# Nanobody design against an ImmA/IrrE family metallo-endopeptidase

Target, an ImmA/IrrE family metallo-endopeptidase from Bacillaceae: MSELKFTVGSNVYNVVEIDGLMRKYDLYGQVTYSDCRIEIEPSLGATRKTNVIIHELLHACLFEAGYDDQDEELVRRLGNVVTQVIGDNLATFDKLLEMEESE

Starting nanobody, numbered sequentially: EVQLVESGGGLVQPGGSLTLSCAASGFTSDYPGEAWYRQAPGKKRELVAGILDSGSTKYMDSVKGRFTISRDNAKNSVYLQMNSLRAEDTAVYYCATEKRRSDSGGGYKGSIILWGQGTLVTVSS

Predicted structure:
Amino acid sequence: MSELKFTVGSNVYNVVEIDGLMRKYDLYGQVTYSDCRIEIEPSLGATRKTNVIIHELLHACLFEAGYDDQDEELVRRLGNVVTQVIGDNLATFDKLLEMEESE
Amino acid sequence: EVQLVESGGGLVQPGGSLTLSCAASGFTSDYPGEAWYRQAPGKKRELVAGILDSGSTKYMDSVKGRFTISRDNAKNSVYLQMNSLRAEDTAVYYCATEKRRSDSGGGYKGSIILWGQGTLVTVSS
Repeated sequence: MSELKFTVGSNVYNVVEIDGLMRKYDLYGQVTYSDCRIEIEPSLGATRKTNVIIHELLHACLFEAGYDDQDEELVRRLGNVVTQVIGDNLATFDKLLEMEESE
Repeated sequence: EVQLVESGGGLVQPGGSLTLSCAASGFTSDYPGEAWYRQAPGKKRELVAGILDSGSTKYMDSVKGRFTISRDNAKNSVYLQMNSLRAEDTAVYYCATEKRRSDSGGGYKGSIILWGQGTLVTVSS
């Protein structure tokens, strides 16, 4: 999990494993916007971590777009679909981005 | 309930200085940090400077070396010292803090960001 970073708008959000996130706060993950961190419970399995990271990334995207009052149920449902879209379409994304980078 | 009140904005000439202050009432000890954001008319809000509870600071590139964020825990206050001001620094400046969600039930949630009312900084000759 080390060294995952996402550029969102003008900011770089770091994925950071936080011991005790579940124990202290009953959270699998949480984004903090002013710290630009996506915090993750270390004990999660890899598939769960991926879903949580994408969910928190969506929060960061919405915040950086100017939406700081966000519907958690919408983000949860959208996050599940976005995670699937990314995972199932990696080759398509690679092709799309190669068109930009090879210019 | 936490409330944030900014002060110190005003009109200043290019090259001038201002100190912004943000006083918090109802402070809670579990929020991760404080920050200053700004928004100019017709532009998106941007993070200017942040300070963690550890004392570590961060700045957007265009203000590094000119702006300094600091905190006085005894006064529950955060400051932004702005030096060498430029026309492009003109904006409404907002103090912000974050706190973890207090809701039980588990899962993965964004933090709660709390905003002050904003203070206008105008840099003009």

All structures and effects on binding described here are computed, not measured.

1. The first variant carries L52V, G106R and Y108A. In the starting binder, L52 rests on target D35, G106 grazes D26, and Y108 lies against Y28, G29, V52 and H55 while hydrogen-bonding to N51. It is predicted to bind better and becomes the current lead. R106 forms a salt bridge with target D26 and leans on M22 and Y28, A108 still touches target V52 and H55, and binder V52 stays on D35. The arginine's new contacts may outweigh those lost with the tyrosine.

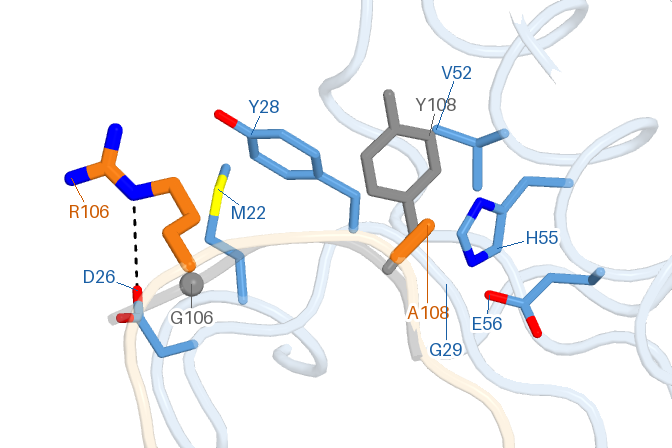
Y108A and G106R near target M22, D26, Y28, V52 and H55, with old side chains gray, new ones orange and target residues blue. Only one of the repeated predictions is pictured each time, with dashes for its possible hydrogen bonds; some don't hold up in repeat predictions, and the text doesn't count them.

2. R100P, R106G and S111P replace the salt-bridge partners of target E39 and D26 and a serine hydrogen-bonded to the target V31 backbone. Computed binding goes down. Both salt bridges disappear, and P111 touches target V31 and Y33 without hydrogen bonds. Proline has neither a hydroxyl nor a backbone NH, which probably adds to the cost.

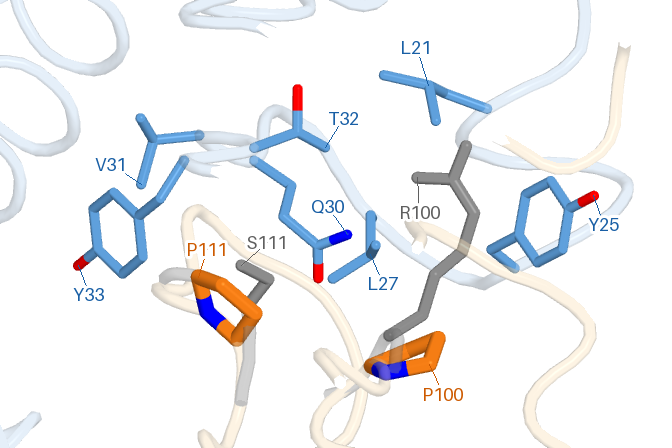
S111P and R100P near target Y25, Q30, V31 and Y33.

3. R100K, R101W and S102G alter two arginines paired with target E39 and E72 and a serine resting on target Y25. The variant is predicted to bind worse than the current lead. K100 keeps the E39 salt bridge, but W101 and G102 only brush the target, so thinner contact along this stretch is a likely cause.

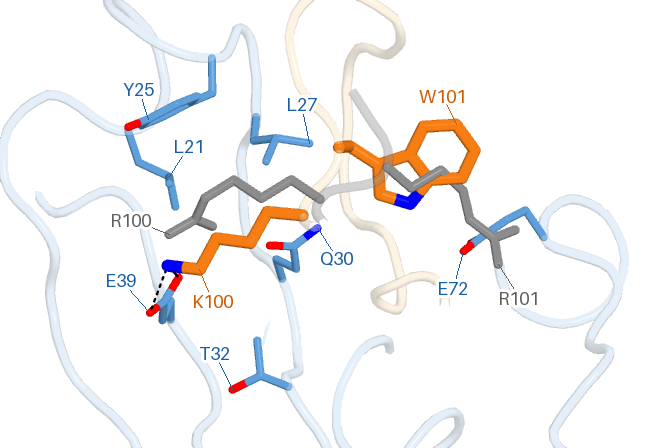
R100K and R101W near target Y25, Q30, E39 and E72.

4. Next come R100Y, K109E and G110V. R100 pairs with target E39, K109 lies on target L27 and E72, and the G110 backbone bonds to target Q30, H59 and E72. Computed binding goes down sharply, and no reliable bound structure emerges. Glutamate near target E56 and E72 could be repelled, and valine could crowd the backbone, but neither idea can be checked.

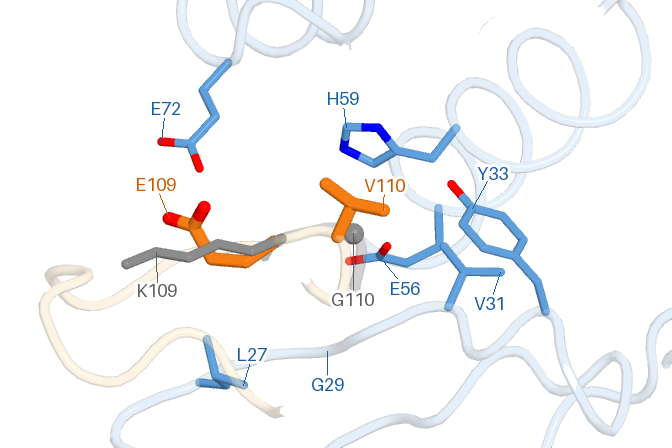
K109E and G110V near target L27, E56, H59 and E72.

5. R100P, A108Y and K109T change the partner of target E39, the alanine on target V52 and H55, and the lysine on target L27 and E72. Together they are predicted to diminish binding greatly. Y108 reaches target Y28 and N51, and T109 remains backbone-bonded, but the E39 salt bridge goes and side-chain packing on E72 is reduced. These losses apparently exceed the gains.

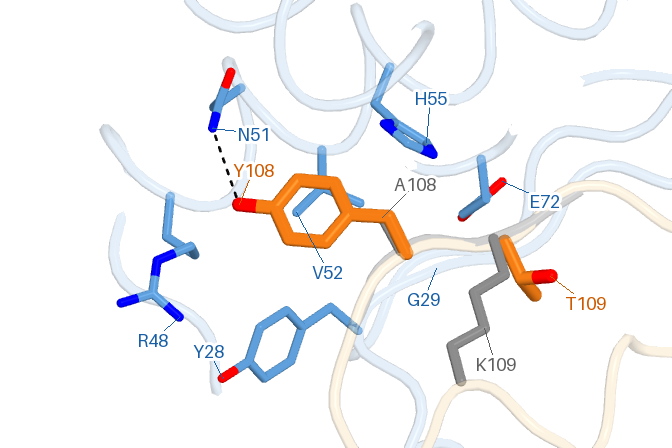
K109T and A108Y near target Y28, N51, H55 and E72.

6. K58R, R106G and A108Y affect residues that touch target D35 and C36, M22, D26 and Y28, and V52 and H55, respectively. The result is predicted to bind worse. R58 and Y108 add hydrogen bonds to target D35 and N51, while G106 retains only a backbone bond to D26. Positions 106 and 108 are back to their starting residues, which suggests that the R106 and A108 pair matters in variant 1.

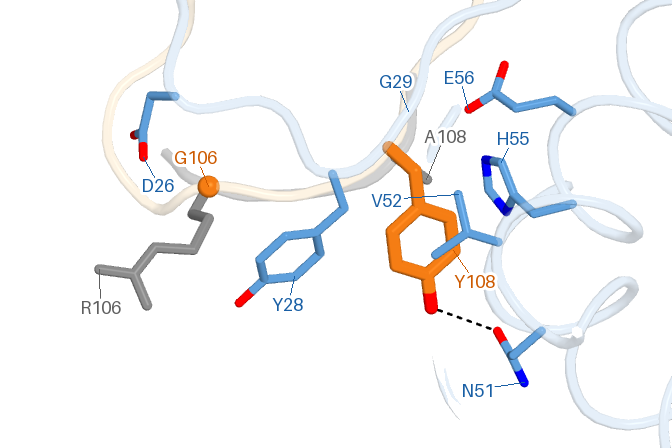
A108Y and R106G near target D26, Y28, N51 and H55.

7. This variant combines E34Y, R101N and S102T. Binder E34 grazes target S34, R101 forms a salt bridge with target E72, and S102 rests on target Y25. Computed binding goes up, and all three mutations pass into the current lead. N101 hydrogen-bonds to E72, T102 stays on Y25, and Y34 makes no lasting contact. The contacts do not clearly explain the gain.

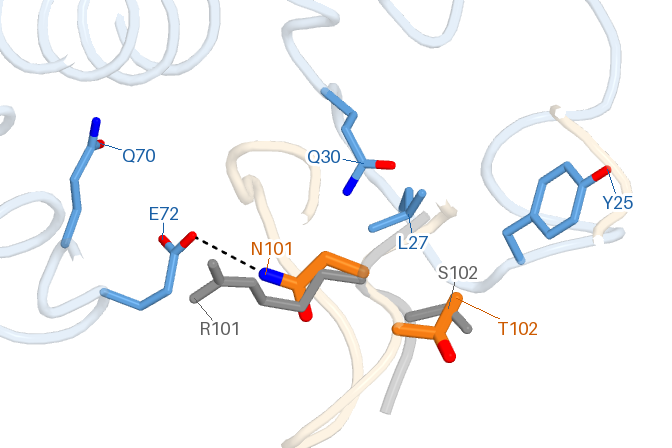
R101N and S102T near target Y25, Q30 and E72.

8. N101H, K109N and S111T replace the asparagine bonded to target E72, the lysine on target L27 and E72, and the serine bonded to target V31. The variant is predicted to bind much worse than the current lead. T111 preserves the serine's contacts, but H101 loses the hydrogen bonds to target Q30 and E72, and N109 no longer reaches L27. Positions 101 and 109 are thus the likelier causes.

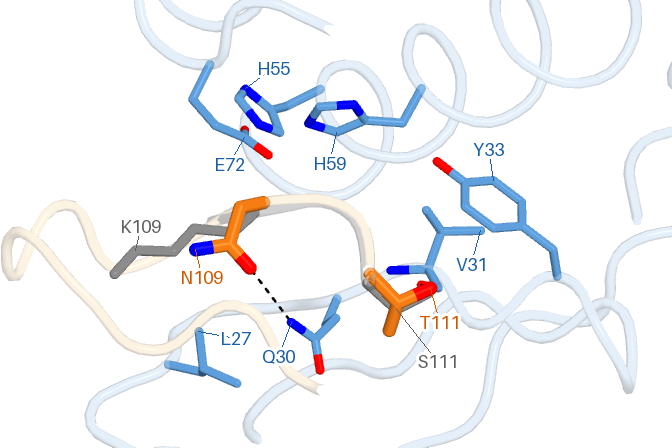
K109N and S111T near target L27, Q30, V31 and E72.

9. R106G, G107T and S111V act on the arginine paired with target D26, a glycine backbone-bonded to target D26 and Y28, and the serine at target V31. Computed binding drops steeply. G106 has no stable contact, T107 keeps only the Y28 bond, and V111 lacks the hydroxyl that bonds to V31. The loop probably loosens at both sites.

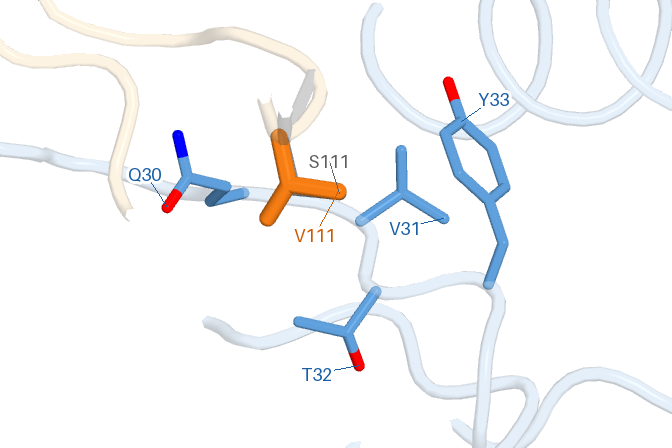
S111V near target Q30, V31, T32 and Y33.

10. The mutations here are E98F, K99S and R106F. E98 hydrogen-bonds to target Y33 and S34, K99 has no persistent contact, and R106 pairs with target D26. The set is predicted to diminish binding severely. The binder cannot be placed with confidence, so its new contacts are unknown, though phenylalanine could reproduce neither the glutamate's hydrogen bonds nor the arginine's salt bridge.

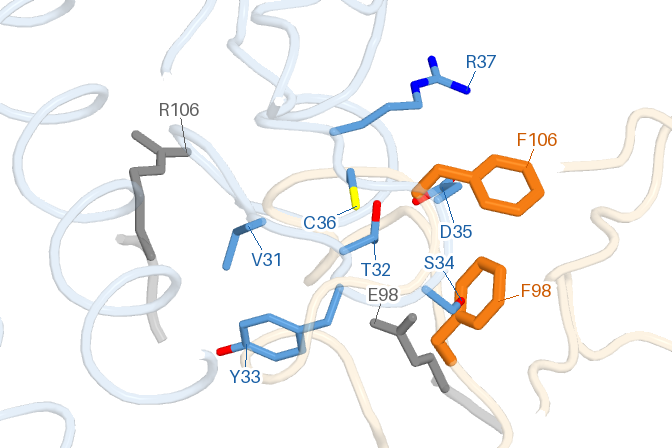
E98F and R106F, overlaid on the current lead's pose, with target T32, Y33, S34 and D35.

11. K58R, E98I and R100M exchange a lysine now only skimming target D35 and its neighbours, the glutamate on target Y33 and S34, and the partner of target E39. Computed binding goes far down, with no dependable model of the complex. Putting nonpolar side chains at two polar anchor points is a plausible reason.

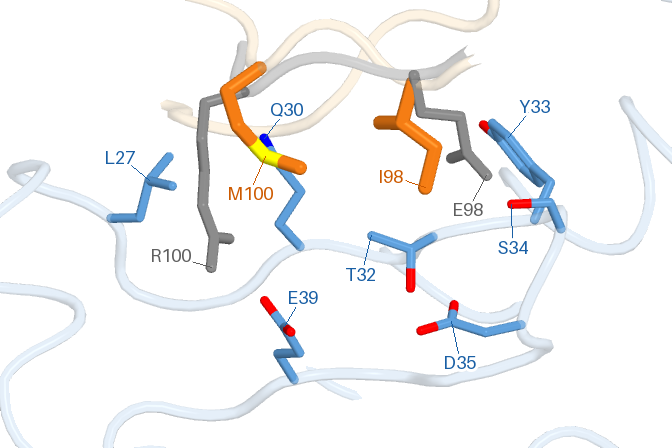
E98I and R100M, overlaid on the current lead's pose, with target Y33, S34 and E39.

12. Y31W, E98R and G110S change residues that hydrogen-bond to target T32, Y33 and S34, and H59 and E72, respectively. This variant is predicted to bind far worse, and its bound position is uncertain. Arginine might seem suited to nearby target D35, but it cannot accept hydrogen bonds from backbone NH groups as glutamate does, which may be part of the penalty.

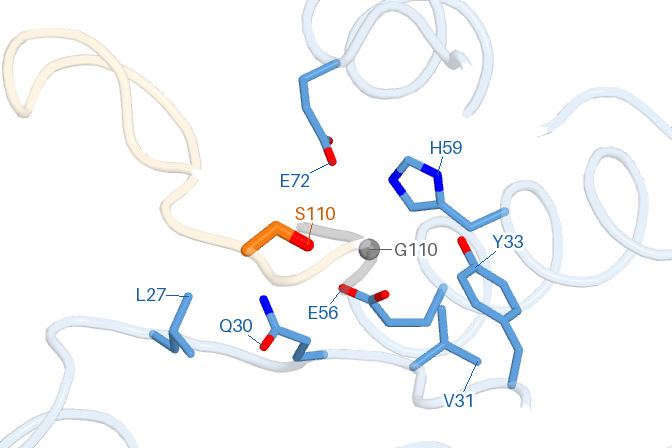
G110S, overlaid on the current lead's pose, with target Y33, E56, H59 and E72.

13. R100P, K109M and G110N replace the partner of target E39, the lysine on target L27 and E72, and the glycine bonded to target H59 and E72. A large fall in computed binding follows. M109 keeps most of the lysine's contacts, but P100 cannot pair with E39. N110 reaches target Y33 while giving up the glycine's backbone bonds, suggesting that a side chain here displaces the loop.

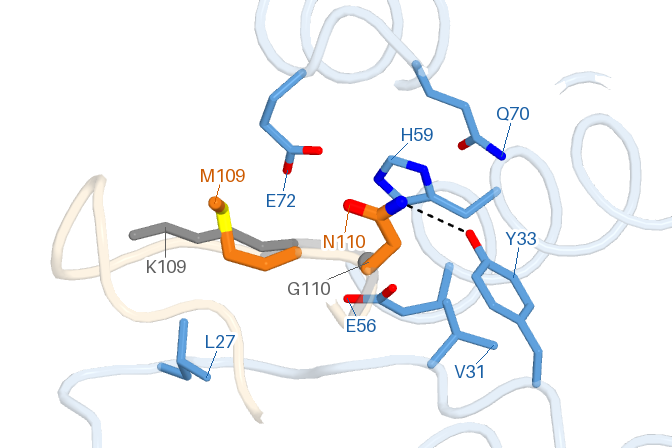
K109M and G110N near target L27, Y33, H59 and E72.

14. D30W, G107V and G110H enlarge an aspartate bonded to target Y25 and the glycines bonded to target D26 and Y28 and to H59 and E72. They are predicted to diminish binding strongly. W30 and H110 touch Y25 and H59 without hydrogen-bonding to them, V107 lets go of D26, and neighbouring R106 loses its salt bridge. The added bulk likely prevents a close backbone fit.

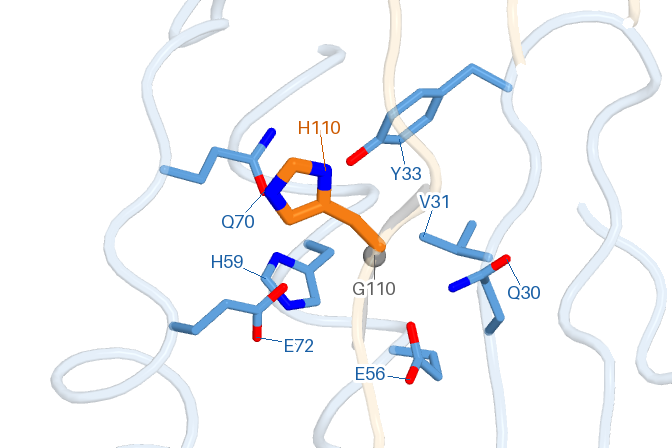
G110H near target Y33, H59, Q70 and E72.

15. Y31F, R100Y and S111M alter side chains that make polar contacts with target T32, E39 and V31, in that order. Computed binding goes down substantially. F31 loses steady contact, Y100 lies on target Y25 and Q30 without a salt bridge, and M111 bonds to V31 through its backbone alone. Packing seems a poor substitute for these polar interactions.

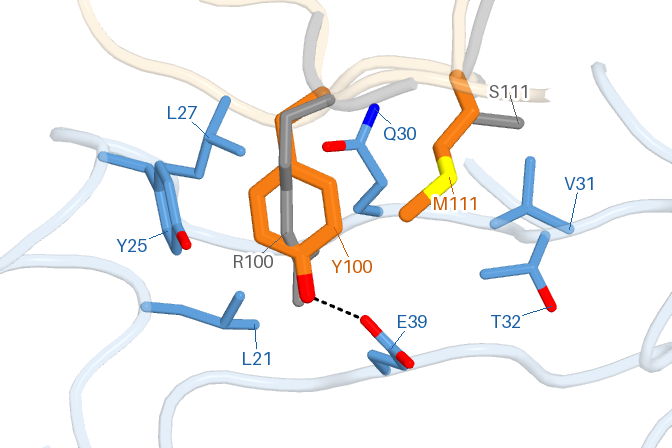
S111M and R100Y near target Y25, Q30, V31 and E39.

16. R100P, R106G and A108F replace the arginines paired with target E39 and D26 and the alanine on target V52 and H55. The variant is predicted to bind much worse. F108 adds contact with target Y28 and G29, but this apparently cannot offset the loss of both salt bridges and of packing by binder D30 and Y31.

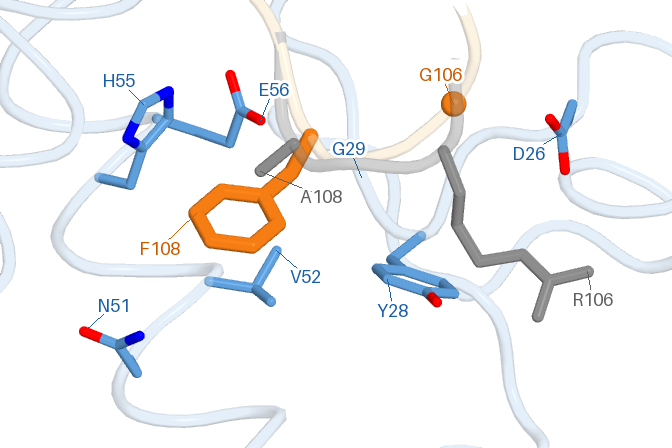
A108F and R106G near target D26, Y28, V52 and H55.

17. R100K, N101E and G107Y modify the partner of target E39, the asparagine bonded to target Q30 and E72, and the glycine bonded to target D26 and Y28. Computed binding falls by a wide margin. K100 holds the salt bridge and Y107 reaches target R76, but backbone bonds to D26 are lost and E101 hardly touches the target. A shifted loop and repulsion from E72 may both contribute.

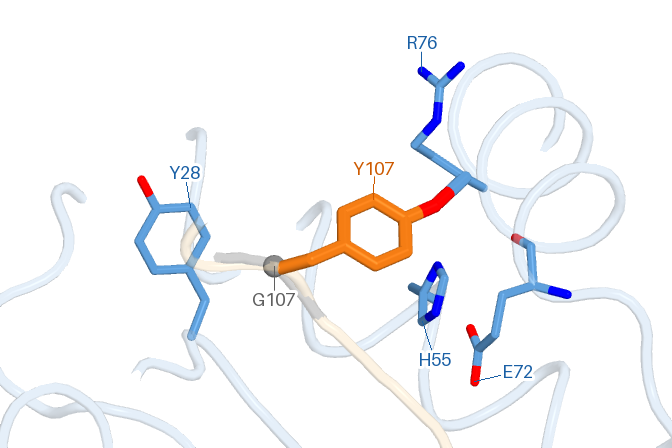
G107Y near target Y28, H55, E72 and R76.

18. K58V, E98W and I113V change the lysine skimming target D35, the glutamate bonded to target Y33 and S34, and an isoleucine on target F63. The combination is predicted to diminish binding greatly and yields no trustworthy complex. Every variant that replaces E98 behaves this way, which points to its hydrogen bonds, although it is never mutated alone.

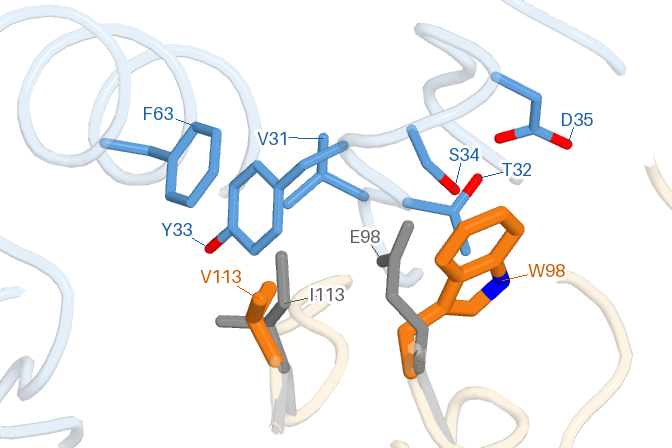
E98W and I113V, overlaid on the current lead's pose, with target Y33, S34 and F63.

The best design overall is variant 7, which carries E34Y, L52V, R101N, S102T, G106R and Y108A and is predicted to bind far better than the start.

Its sequence: EVQLVESGGGLVQPGGSLTLSCAASGFTSDYPGYAWYRQAPGKKRELVAGIVDSGSTKYMDSVKGRFTISRDNAKNSVYLQMNSLRAEDTAVYYCATEKRNTDSGRGAKGSIILWGQGTLVTVSS

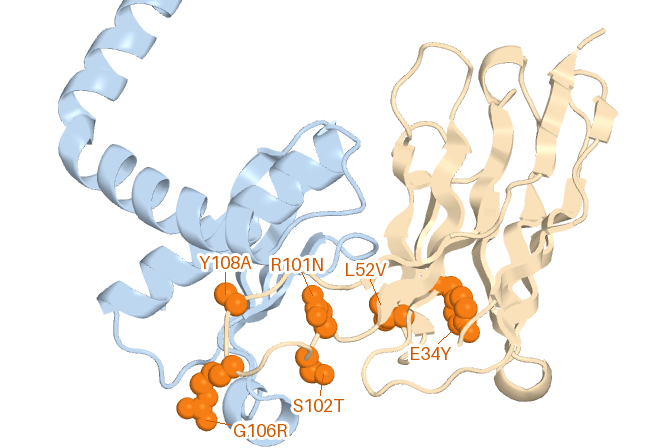
The whole final complex, with the target pale blue, the binder pale orange and side chains that differ from the start as orange spheres.

The predictions favor a CDR3 loop whose backbone, from positions 106 to 111, hydrogen-bonds along target D26 to V31 and to the helical residues H55, E56, H59 and E72. Because mutations always come in groups, preferences at single positions are inferences. Glycine appears best at 107 and 110, and alanine suffices at 108. Lysine at 109 spans target L27 and E72, while serine at 111 offers a hydroxyl to the V31 backbone.

Around this stretch, the predictions favor arginines at 100 and 106 facing target E39 and D26, glutamate at 98 for the target Y33 and S34 backbone, and a hydrogen-bond donor such as asparagine at 101 for target E72. Binder D30 and Y31 add hydrogen bonds to target Y25 and T32. Binder Y37, R45, I113 and W115 cover the target patch at F63 and D68, though these positions are largely untested. The predictions argue against replacing E98, enlarging either glycine, placing acidic side chains near target E72, or trading polar anchors for bulkier packing.